# Refining an antibody Fv against a helix-turn-helix protein

The target was an HTH domain-containing protein from Alloalcanivorax xenomutans: MSWQTSDFYRILGLLRSARQPVPMRRLIEELGVTRNTITRDFEYLRDFFGAPIVYDRDRNGHYYDPEAFAAA

The starting Fv was: VH: QVQLVETGGGLVQPGGSLRLSCEASEIPLSKQVMTWVRQAPGKGLEWVSLISVNDEPLLSDSLKGRFTVSRDNSKNTMNLEMNSLRAGDTAVYYCARIDIELFLALDVWGQGTTVTVSS VL: AIQLTQSPSSLSASVGDRVTITCQATHDDHGGANWYQQKPGKAPKLLIYDTSKLHTGVPSRFSGSGFGTTFTFTISSLQPEDIATYFCHQFYGPELIFGPGTKVEIK

The predicted pose of the binder on its target:
């Protein structure tokens, strides 16, 4: 299984600094990687590391919600 | 204040086995990413293993097959099972928390437990 | 795999001096660097995360910066309690990669 540390750091940075949910297109453009790579990194960040990355269906984008992280 | 305490270190012969435990206070270890990091005498820090929020273990490649890591929620501990020990495994073993909010930095460390492998 | 180097391996400075430690990665994976202080006989202590952010309770004389493969850790005015070994660290995939450390002593 292949890992890319740079995607994790940059994904976290983008989501935590954004005022609105970040669409996949912007993530692809900013990170310079494929949709499949970003999707895999979201799965690892959420399922392995417990990152509170949430999808907003109305805005078709992802955001970081620290309140969801504290639900445990 | 969150504290981690390692136990289980000691003197062991080559080929032997040892079980280390990391007990947390003030927080449940469940849903935490925890890691083992070791330091040989006079040397730097070396990653050993980690366990995910969902209890999925990962070991460094050189230690696969000899070490395993697990979590015991009833005792609030993370455990490191070490088998087929070698002289090169002599080190202080630390447990630590990987904090996603601090960009995967290790924000809480135990004080370490010493493992000595000698013939 | 990524390796980290640190320079210098050791240094000796006077109280009040500015101290700078450099961490160099062999590959640019676009990650940040974390910095830890380890005093003799003690566990490491997090000082700086994500290249330049001070961990809670860390004095402002400590700072970090960096871009690409080169990261710098600075003590603006060395104090006697800063005698320690300082390690840089990157998270590369599931692996935690540490620099070899820089030992800081007082003249």
């Amino acid at each position: 299984m292949s890992w890319q540390t740079s995607d994790f750091y940059r994904i976290l940075g983008l989501l935590r600094s954004a005022r609105q949910p970040v669409p996949m297109r912007r993530l692809i453009e900013e990170l310079g990687v494929t949709r499949n790579t970003i999707t895999r990194d979201f799965e690892y960040l959420r399922d392995f590391f417990g990152a509170p990355i949430v999808y907003d269906r109305d805005r078709n984008g992802h955001y970081y919600d620290p309140e969801a992280f504290a639900a445990a | 204040q969150v504290q981690l305490v390692e136990t289980g270190g000691g003197l062991v012969q080559p080929g032997g086995s040892l079980r280390l435990s990391c007990e947390a206070s003030e927080i449940p270890l469940s849903k935490q990413v925890m890691t083992w990091v070791r330091q040989a005498p006079g040397k730097g820090l070396e990653w050993v293993s980690l366990i995910s929020v969902n209890d999925e273990p990962l070991l460094s490649d050189s230690l696969k097959g000899r070490f395993t890591v697990s979590r015991d929620n009833s005792k609030n501990t993370m455990n490191l099972e070490m088998n087929s020990l070698r002289a090169g495994d002599t080190a202080v073993y630390y447990c630590a928390r990987i904090d996603i909010e601090l960009f995967l930095a290790l924000d809480v460390w135990g004080q370490g437990t010493t493992v000595t492998v000698s013939s | 795999a990524i390796q980290l180097t640190q320079s210098p391996s050791s240094l000796s400075a006077s109280v009040g001096d500015r101290v700078t430690i450099t961490c160099q990665a062999t590959h640019d994976d676009h990650g940040g660097a974390n910095w830890y202080q380890q005093k003799p006989g003690k566990a490491p202590k997090l000082l700086i995360y994500d290249t330049s952010k001070l961990h809670t309770g860390v004095p402002s004389r400590f700072s970090g910066s960096g871009f690409g493969t080169t990261f710098t850790f600075t003590i603006s005015s060395l104090q006697p309690e800063d005698i320690a070994t300082y390690f840089c660290h990157q998270f590369y995939g599931p692996e935690l990669i540490f620099g070899p450390g820089t030992k800081v002593e007082i003249k």

Antibody residues carry the prefix H: (heavy) or L: (light) and are numbered sequentially along each chain; unprefixed residues belong to the target. The site was largely helical, with Thr5, Phe8, Tyr9, Leu12 and Arg16 on one stretch and Asp47, Phe48 and Phe49 on another, joined by Ala51 in a loop and Tyr64 on a strand.

All structures and binding effects here were calculated and would need checking by experiment. Each trial was compared with the parent sequence, the best design up to that point.

## The heavy-chain loops and CDR-L3

Trial 1 made H:Val53→Ile/L:Tyr92→Phe. The valine lay against Phe48, Phe49 and Gly50, with a backbone hydrogen bond to Phe48; the tyrosine grazed Thr5. Predicted binding was essentially unchanged. Isoleucine kept the backbone bond, which may have mattered more than the exact side-chain size.

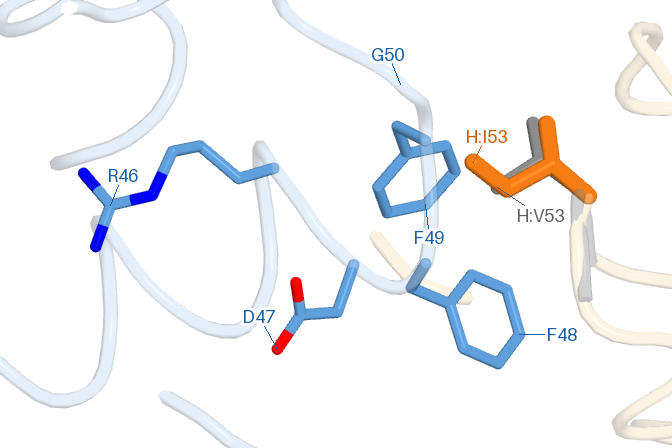
H:Val53→Ile near Phe48 and Phe49, with the old side chain gray, the new one orange and target residues blue. In every panel, a dashed line is a polar contact in that particular model; the text follows the consensus of the predictions, so the two can differ.

Trial 2 tested H:Ile100→Leu/H:Glu101→Phe/L:Pro94→Lys. The isoleucine touched Leu12, Ala51 and Phe69, the glutamate bonded to Arg16 and Tyr64, and the proline had no stable partner. The calculation disfavored the set. H:Leu100 contacted Phe49 and Ala51, while H:Phe101 rested on Tyr64 and Pro66, probably a poor exchange for a salt bridge and hydrogen bonds.

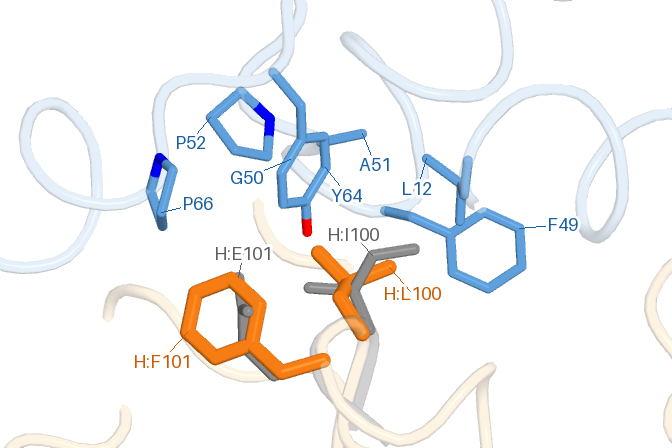
H:Ile100→Leu/H:Glu101→Phe beside Ala51, Tyr64 and Pro66.

In trial 3, H:Ile100→Val/L:Gly93→Asn shortened that isoleucine and replaced a glycine whose backbone bonded to Thr5. The pair was predicted to be tolerated, without gain. Valine still reached Leu12 and Ala51, and asparagine's packing against Trp3, Phe8 and Tyr44 perhaps offset the lost bond.

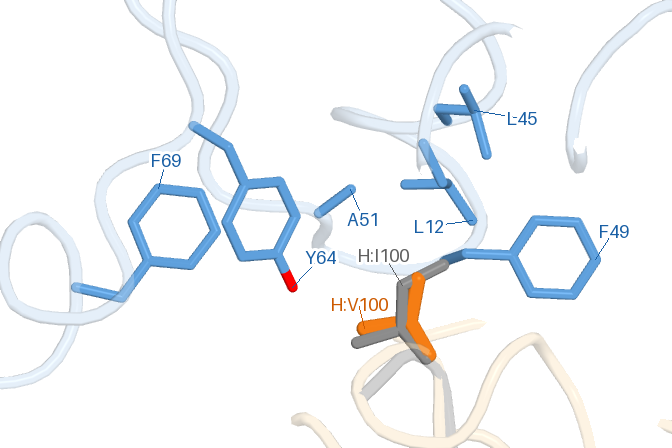
H:Ile100→Val among Leu12, Ala51 and Phe69.

Trial 4, H:Ser52→Arg/L:Tyr92→Phe, altered a serine resting on Phe48 and the tyrosine near Thr5. Predicted binding was reduced. Arginine still met Phe48, but H:Asn54 lost its hydrogen bond to Asp47, suggesting that the bulkier residue disturbed CDR-H2.

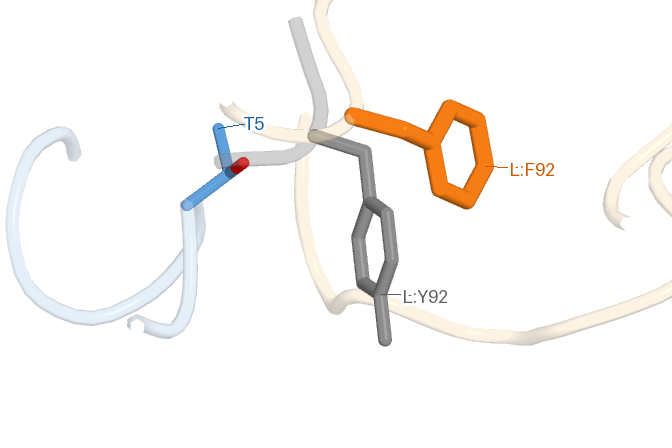
L:Tyr92→Phe next to Thr5.

Trial 5 introduced H:Glu56→Tyr/L:Asp29→Asn. The glutamate brushed Phe48, and the aspartate's backbone bonded to Ser6. The computed effect was neutral. New packing, of tyrosine on Met1 and Phe48 and asparagine on Tyr9, may have balanced losses that included the Ser6 bond.

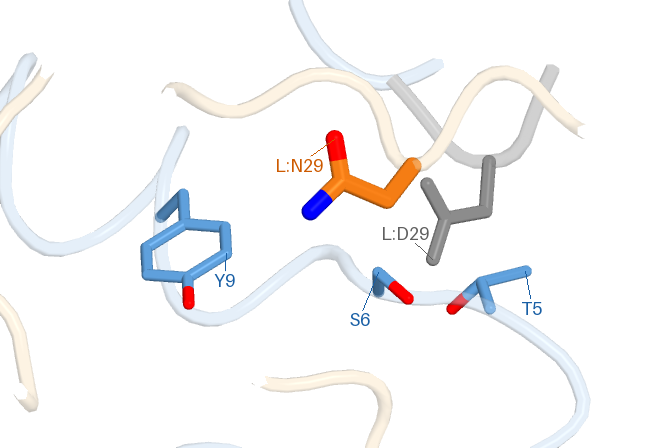
L:Asp29→Asn near Thr5, Ser6 and Tyr9.

## Around Phe8, Leu12 and Phe49

Trial 6 made H:Ile100→Ser/H:Leu104→Asp/L:Phe91→Leu. H:Ile100 covered Leu12, while H:Leu104 and L:Phe91 shared Phe8 and Phe49; L:Phe91 also packed against and bonded to Tyr9. The combination was predicted to be severely damaging. No reliable binding arrangement emerged, plausibly because burying polar and charged groups against a hydrophobic surface is costly.

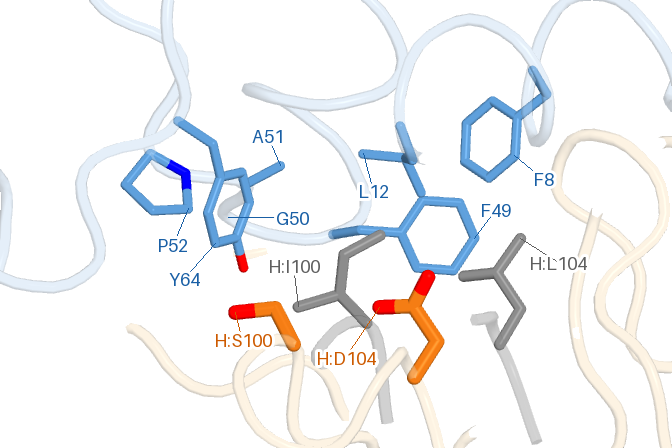
H:Ile100→Ser/H:Leu104→Asp with Phe8, Leu12 and Phe49.

Trial 7 combined H:Ser52→Lys/L:Asn34→Arg/L:Phe91→Leu/L:Gly93→Ala. These positions had touched Phe48, Tyr9 (faintly), the Phe8–Tyr9–Phe49 cluster and Thr5, respectively. The result was computed to be unfavorable. L:Leu91 packed only against Thr5, and H:Phe103 lost Leu12 and Gly13, so poorer hydrophobic coverage was a likely contributor.

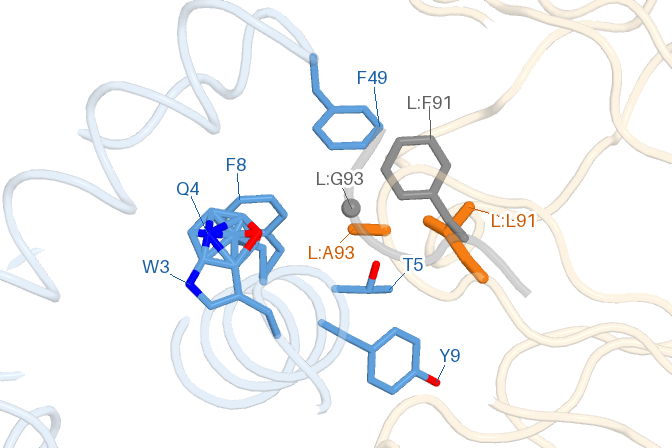
L:Phe91→Leu/L:Gly93→Ala near Thr5, Phe8, Tyr9 and Phe49.

Trial 8 tested H:Ile100→Val/H:Glu101→Asp/L:Gly93→Arg, at the Leu12 contact, the Arg16 salt bridge and the Thr5 backbone bond. Predicted binding improved, and this became the parent sequence. Valine fitted against Leu12, Phe49 and Ala51; aspartate kept the hydrogen bonds to Arg16 and Tyr64 without the salt bridge; arginine lay against Phe8 and Tyr44. The salt bridge thus appeared dispensable, though no single substitution could be credited.

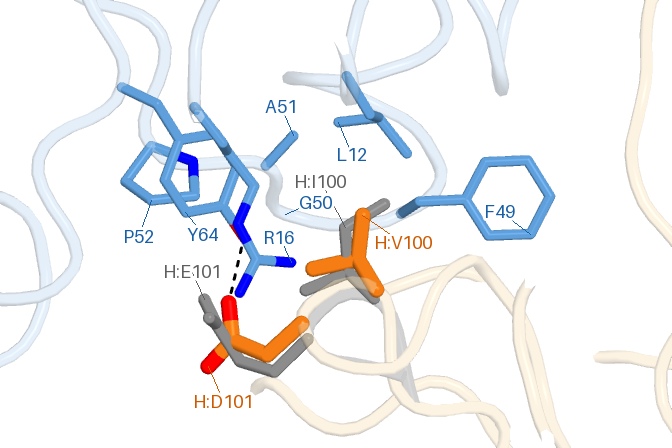
H:Ile100→Val/H:Glu101→Asp beside Leu12, Arg16 and Tyr64.

Trial 9 made H:Val53→Pro/H:Asn54→Asp/L:Tyr92→Phe/L:Pro94→Val. The heavy-chain pair bonded to the backbone of Phe48 and Asp47, while the light-chain pair skimmed Gln4 and Tyr44. The calculation strongly disfavored this variant. Those bonds vanished, as did the hold of L:Phe91 on Tyr9. Proline lacks a backbone NH, and aspartate cannot donate a hydrogen bond as asparagine does, which probably contributed.

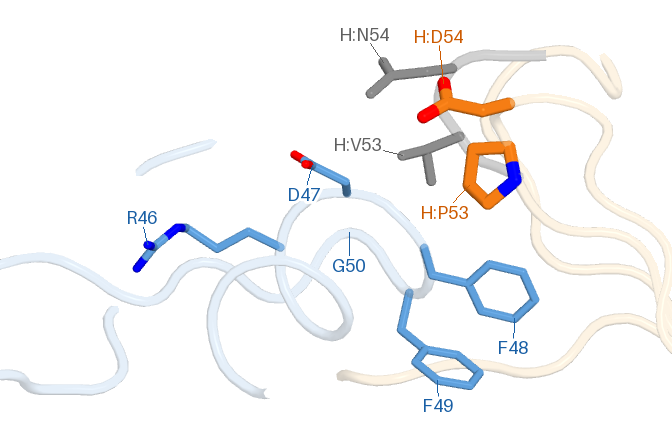
H:Val53→Pro/H:Asn54→Asp against Asp47 and Phe48.

## The loops surrounding Tyr9

In trial 10, H:Pro28→Thr/L:Gly32→Pro replaced a proline without lasting target contact and a glycine just reaching Tyr9. Predicted binding stayed about level, so neither was kept. L:Pro32 packed against Tyr9, but L:Phe91 lost its bond to that residue, possibly cancelling the benefit.

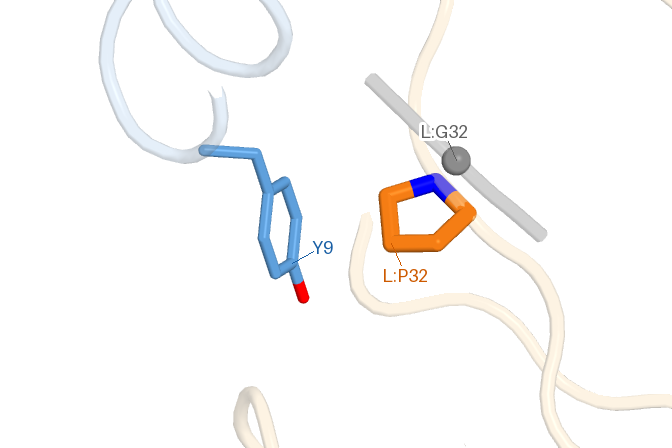
L:Gly32→Pro beside Tyr9.

Trial 11 introduced H:Phe103→Asp/L:Asp50→Tyr/L:Phe91→His. H:Phe103 spanned Tyr9, Leu12, Gly13 and Arg16, L:Asp50 grazed Tyr9, and L:Phe91 sat in the aromatic cluster. Predicted binding was sharply reduced. H:Asp103 formed a salt bridge with Arg16 and L:Tyr50 met Tyr9, but L:His91 retained only Phe49. The new charge pair apparently could not replace the lost packing.

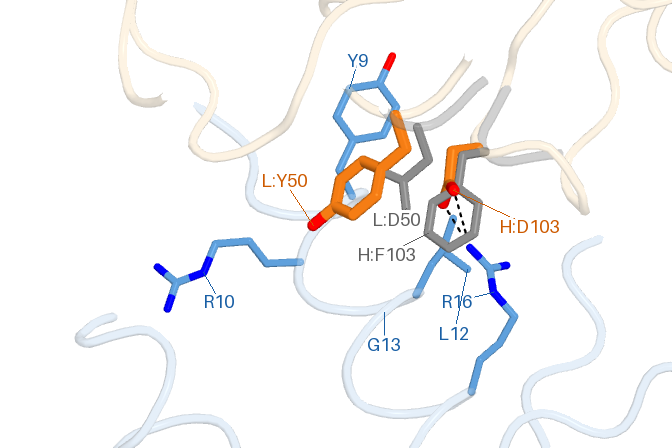
H:Phe103→Asp/L:Asp50→Tyr along Tyr9, Leu12 and Arg16.

Trial 12 combined H:Gln32→His/H:Leu104→Phe/L:Gly32→Pro/L:Pro94→Gly. The leucine touched Phe8 and Phe49, whereas the others made marginal contact or none. The set was predicted to be advantageous and was carried forward. H:Phe104 reached Phe8, Tyr9, Leu12 and Phe49, and L:Pro32 again met Tyr9. The larger ring plausibly filled the hydrophobic patch better, although it was never tested alone.

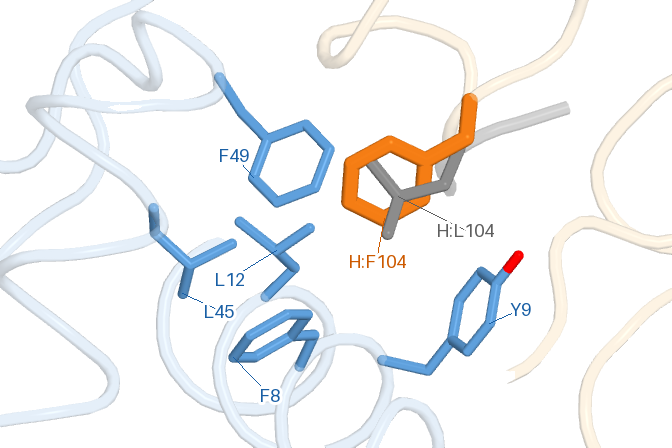
H:Leu104→Phe among Phe8, Tyr9, Leu12 and Phe49.

## CDR-H2 at Phe48

Trial 13, H:Leu50→Phe/L:Tyr92→Ser, changed a leucine lying on Phe48 and the tyrosine bordering Thr5. It was computed to be unfavorable. Both replacements kept the same partners, and although H:Glu56 lost Phe48, other packing was gained, so the contacts offered no clear explanation.

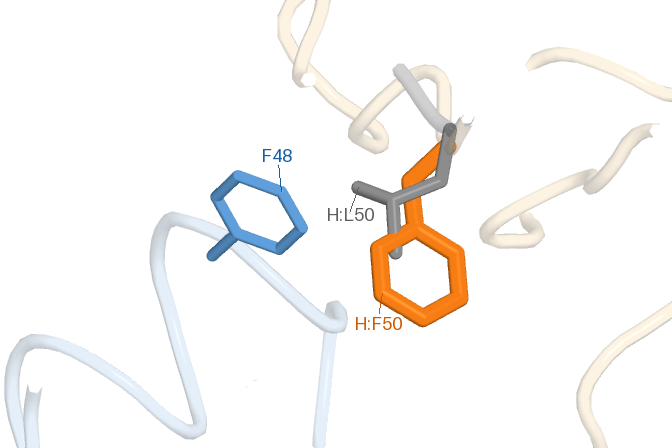
H:Leu50→Phe against Phe48.

Trial 14 made H:Ser52→Gln/L:Gly94→Ala, where the serine contacted Phe48 and the glycine brushed Thr5. The pair was predicted to be highly damaging. Glutamine gained a hydrogen bond to Tyr44, but H:Leu50, H:Glu56 and H:Leu58 all lost their packing with Phe48. A longer side chain may have crowded its neighbors off that ring.

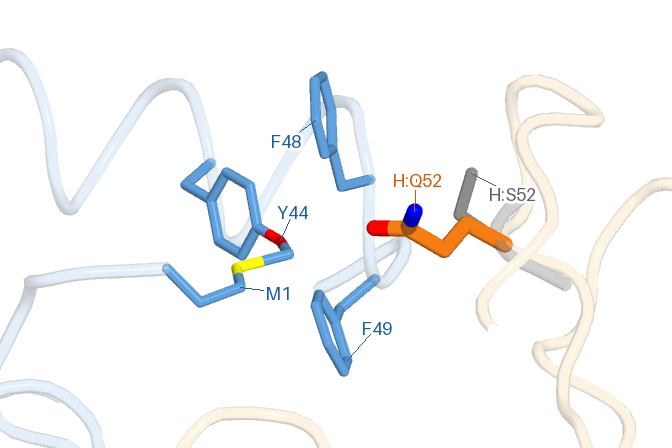
H:Ser52→Gln near Tyr44 and Phe48.

## CDR-L1 and the aromatic contacts

Trial 15 tested L:Asp29→Thr/L:Gly31→Val, at residues only lightly touching Ser6 and Tyr9, respectively. The calculation favored the pair, and both entered the parent sequence. Threonine remained peripheral, while valine settled against Thr5, Ser6 and Tyr9, making it the likelier source of the gain.

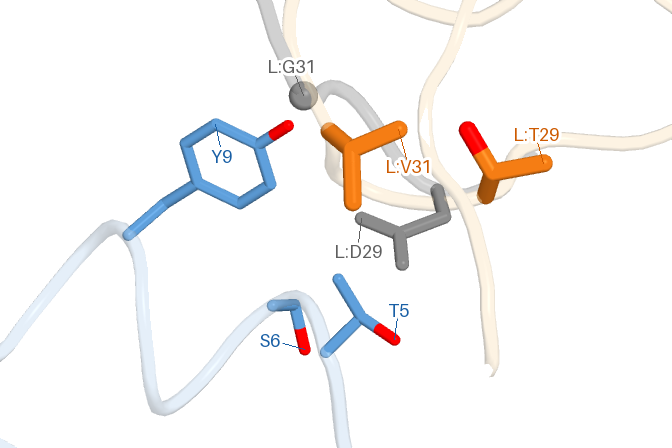
L:Asp29→Thr/L:Gly31→Val with Thr5, Ser6 and Tyr9.

Trial 16 introduced H:Val33→Phe/H:Phe103→Asp/L:Pro32→Met/L:Phe91→Trp. H:Val33 and L:Phe91 had packed against Phe49, L:Pro32 against Tyr9, and H:Phe103 along the helix from Tyr9 to Arg16. Predicted binding was greatly reduced, and the complex could not be modelled with confidence. Crowding around Phe49 and removal of the H:Phe103 ring were possible causes.

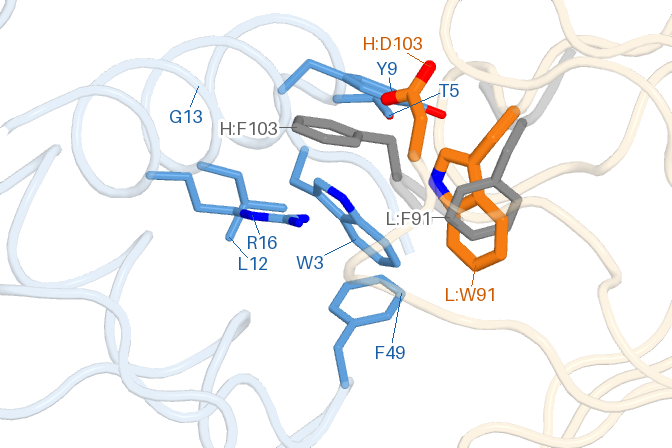
H:Phe103→Asp/L:Phe91→Trp overlaid on the parent sequence's pose, near Tyr9, Arg16 and Phe49.

In trial 17, H:Leu58→His/L:His30→Gly replaced a leucine touching Trp3 and Phe48 and a histidine skimming Ser6. The substitutions were predicted to be tolerated but brought no gain and were not retained. H:His58 kept Phe48, perhaps enough at this position, even though the H:Asn54 bond to Asp47 was lost.

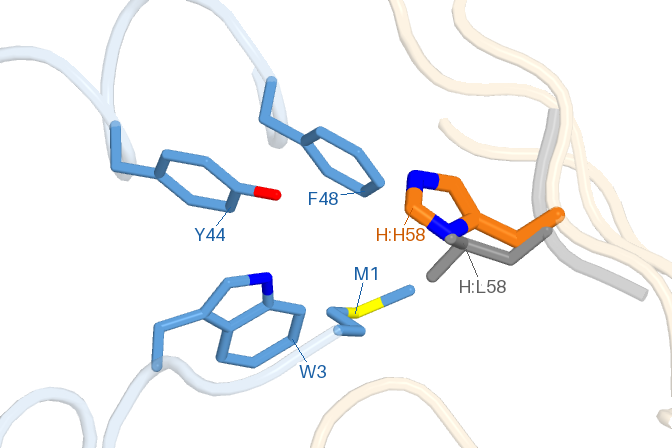
H:Leu58→His beside Trp3 and Phe48.

Trial 18 combined H:Ser52→Asp/H:Leu102→Gly/H:Phe103→Ile/H:Phe104→Met. The serine met Phe48, the leucine grazed Arg16, and both phenylalanines covered Tyr9, Leu12 and neighboring residues. This was computed to be very unfavorable, with no dependable model of the complex. Nonaromatic side chains may have fitted poorly, though added charge or loop flexibility could also have been responsible.

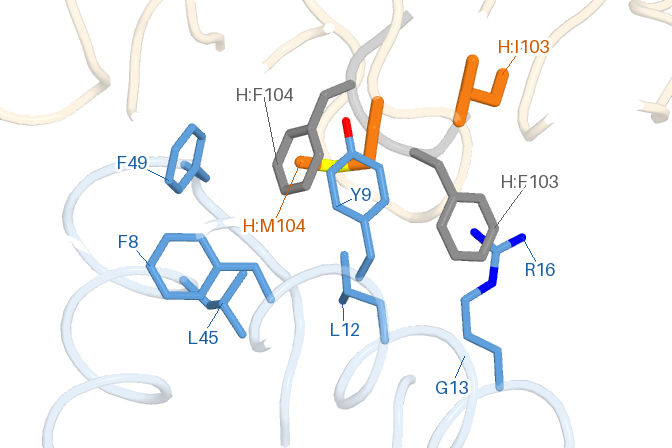
H:Phe103→Ile/H:Phe104→Met overlaid on the parent sequence's pose, near Phe8, Tyr9, Leu12 and Phe49.

## The interface as a whole

The best design carried the substitutions of trials 8, 12 and 15, and its predicted binding was far better than that of the starting Fv: VH: QVQLVETGGGLVQPGGSLRLSCEASEIPLSKHVMTWVRQAPGKGLEWVSLISVNDEPLLSDSLKGRFTVSRDNSKNTMNLEMNSLRAGDTAVYYCARIDVDLFFALDVWGQGTTVTVSS VL: AIQLTQSPSSLSASVGDRVTITCQATHDTHVPANWYQQKPGKAPKLLIYDTSKLHTGVPSRFSGSGFGTTFTFTISSLQPEDIATYFCHQFYRGELIFGPGTKVEIK

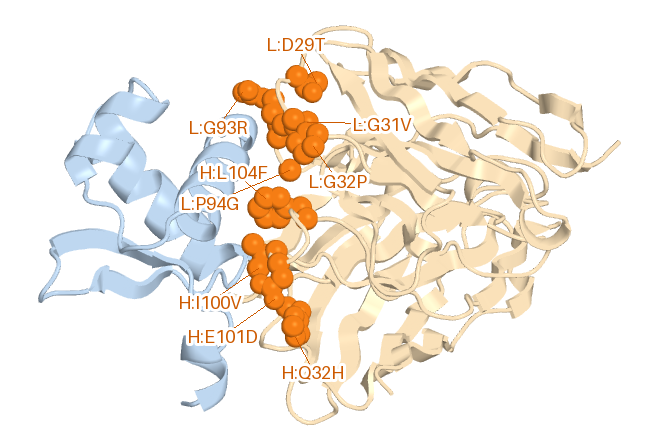
The final complex, with the target pale blue, the binder pale orange and side chains that differ from the start as orange spheres.

The predictions favored aromatic coverage of Phe8, Tyr9, Leu12 and Phe49, supplied by H:Phe103, H:Phe104 and L:Phe91. Compact nonpolar residues surrounded this core: H:Val100 at Leu12 and Ala51, H:Val33 at Phe49, and L:Val31 and L:Pro32 at Tyr9. H:Asp101 hydrogen-bonded to Arg16 and Tyr64 without needing a salt bridge, and L:Arg93 ended with a backbone bond to Thr5. At Phe48, the favored arrangement was a small H:Ser52 alongside H:Leu50, with the backbone bond of H:Val53 intact.

Because substitutions came in groups, the cautions are inferences. The predictions argued against replacing the core phenylalanines, putting charge on the hydrophobic patch, enlarging H:Ser52 or exchanging H:Val53 for proline, and against accepting a new polar bond at the cost of established packing.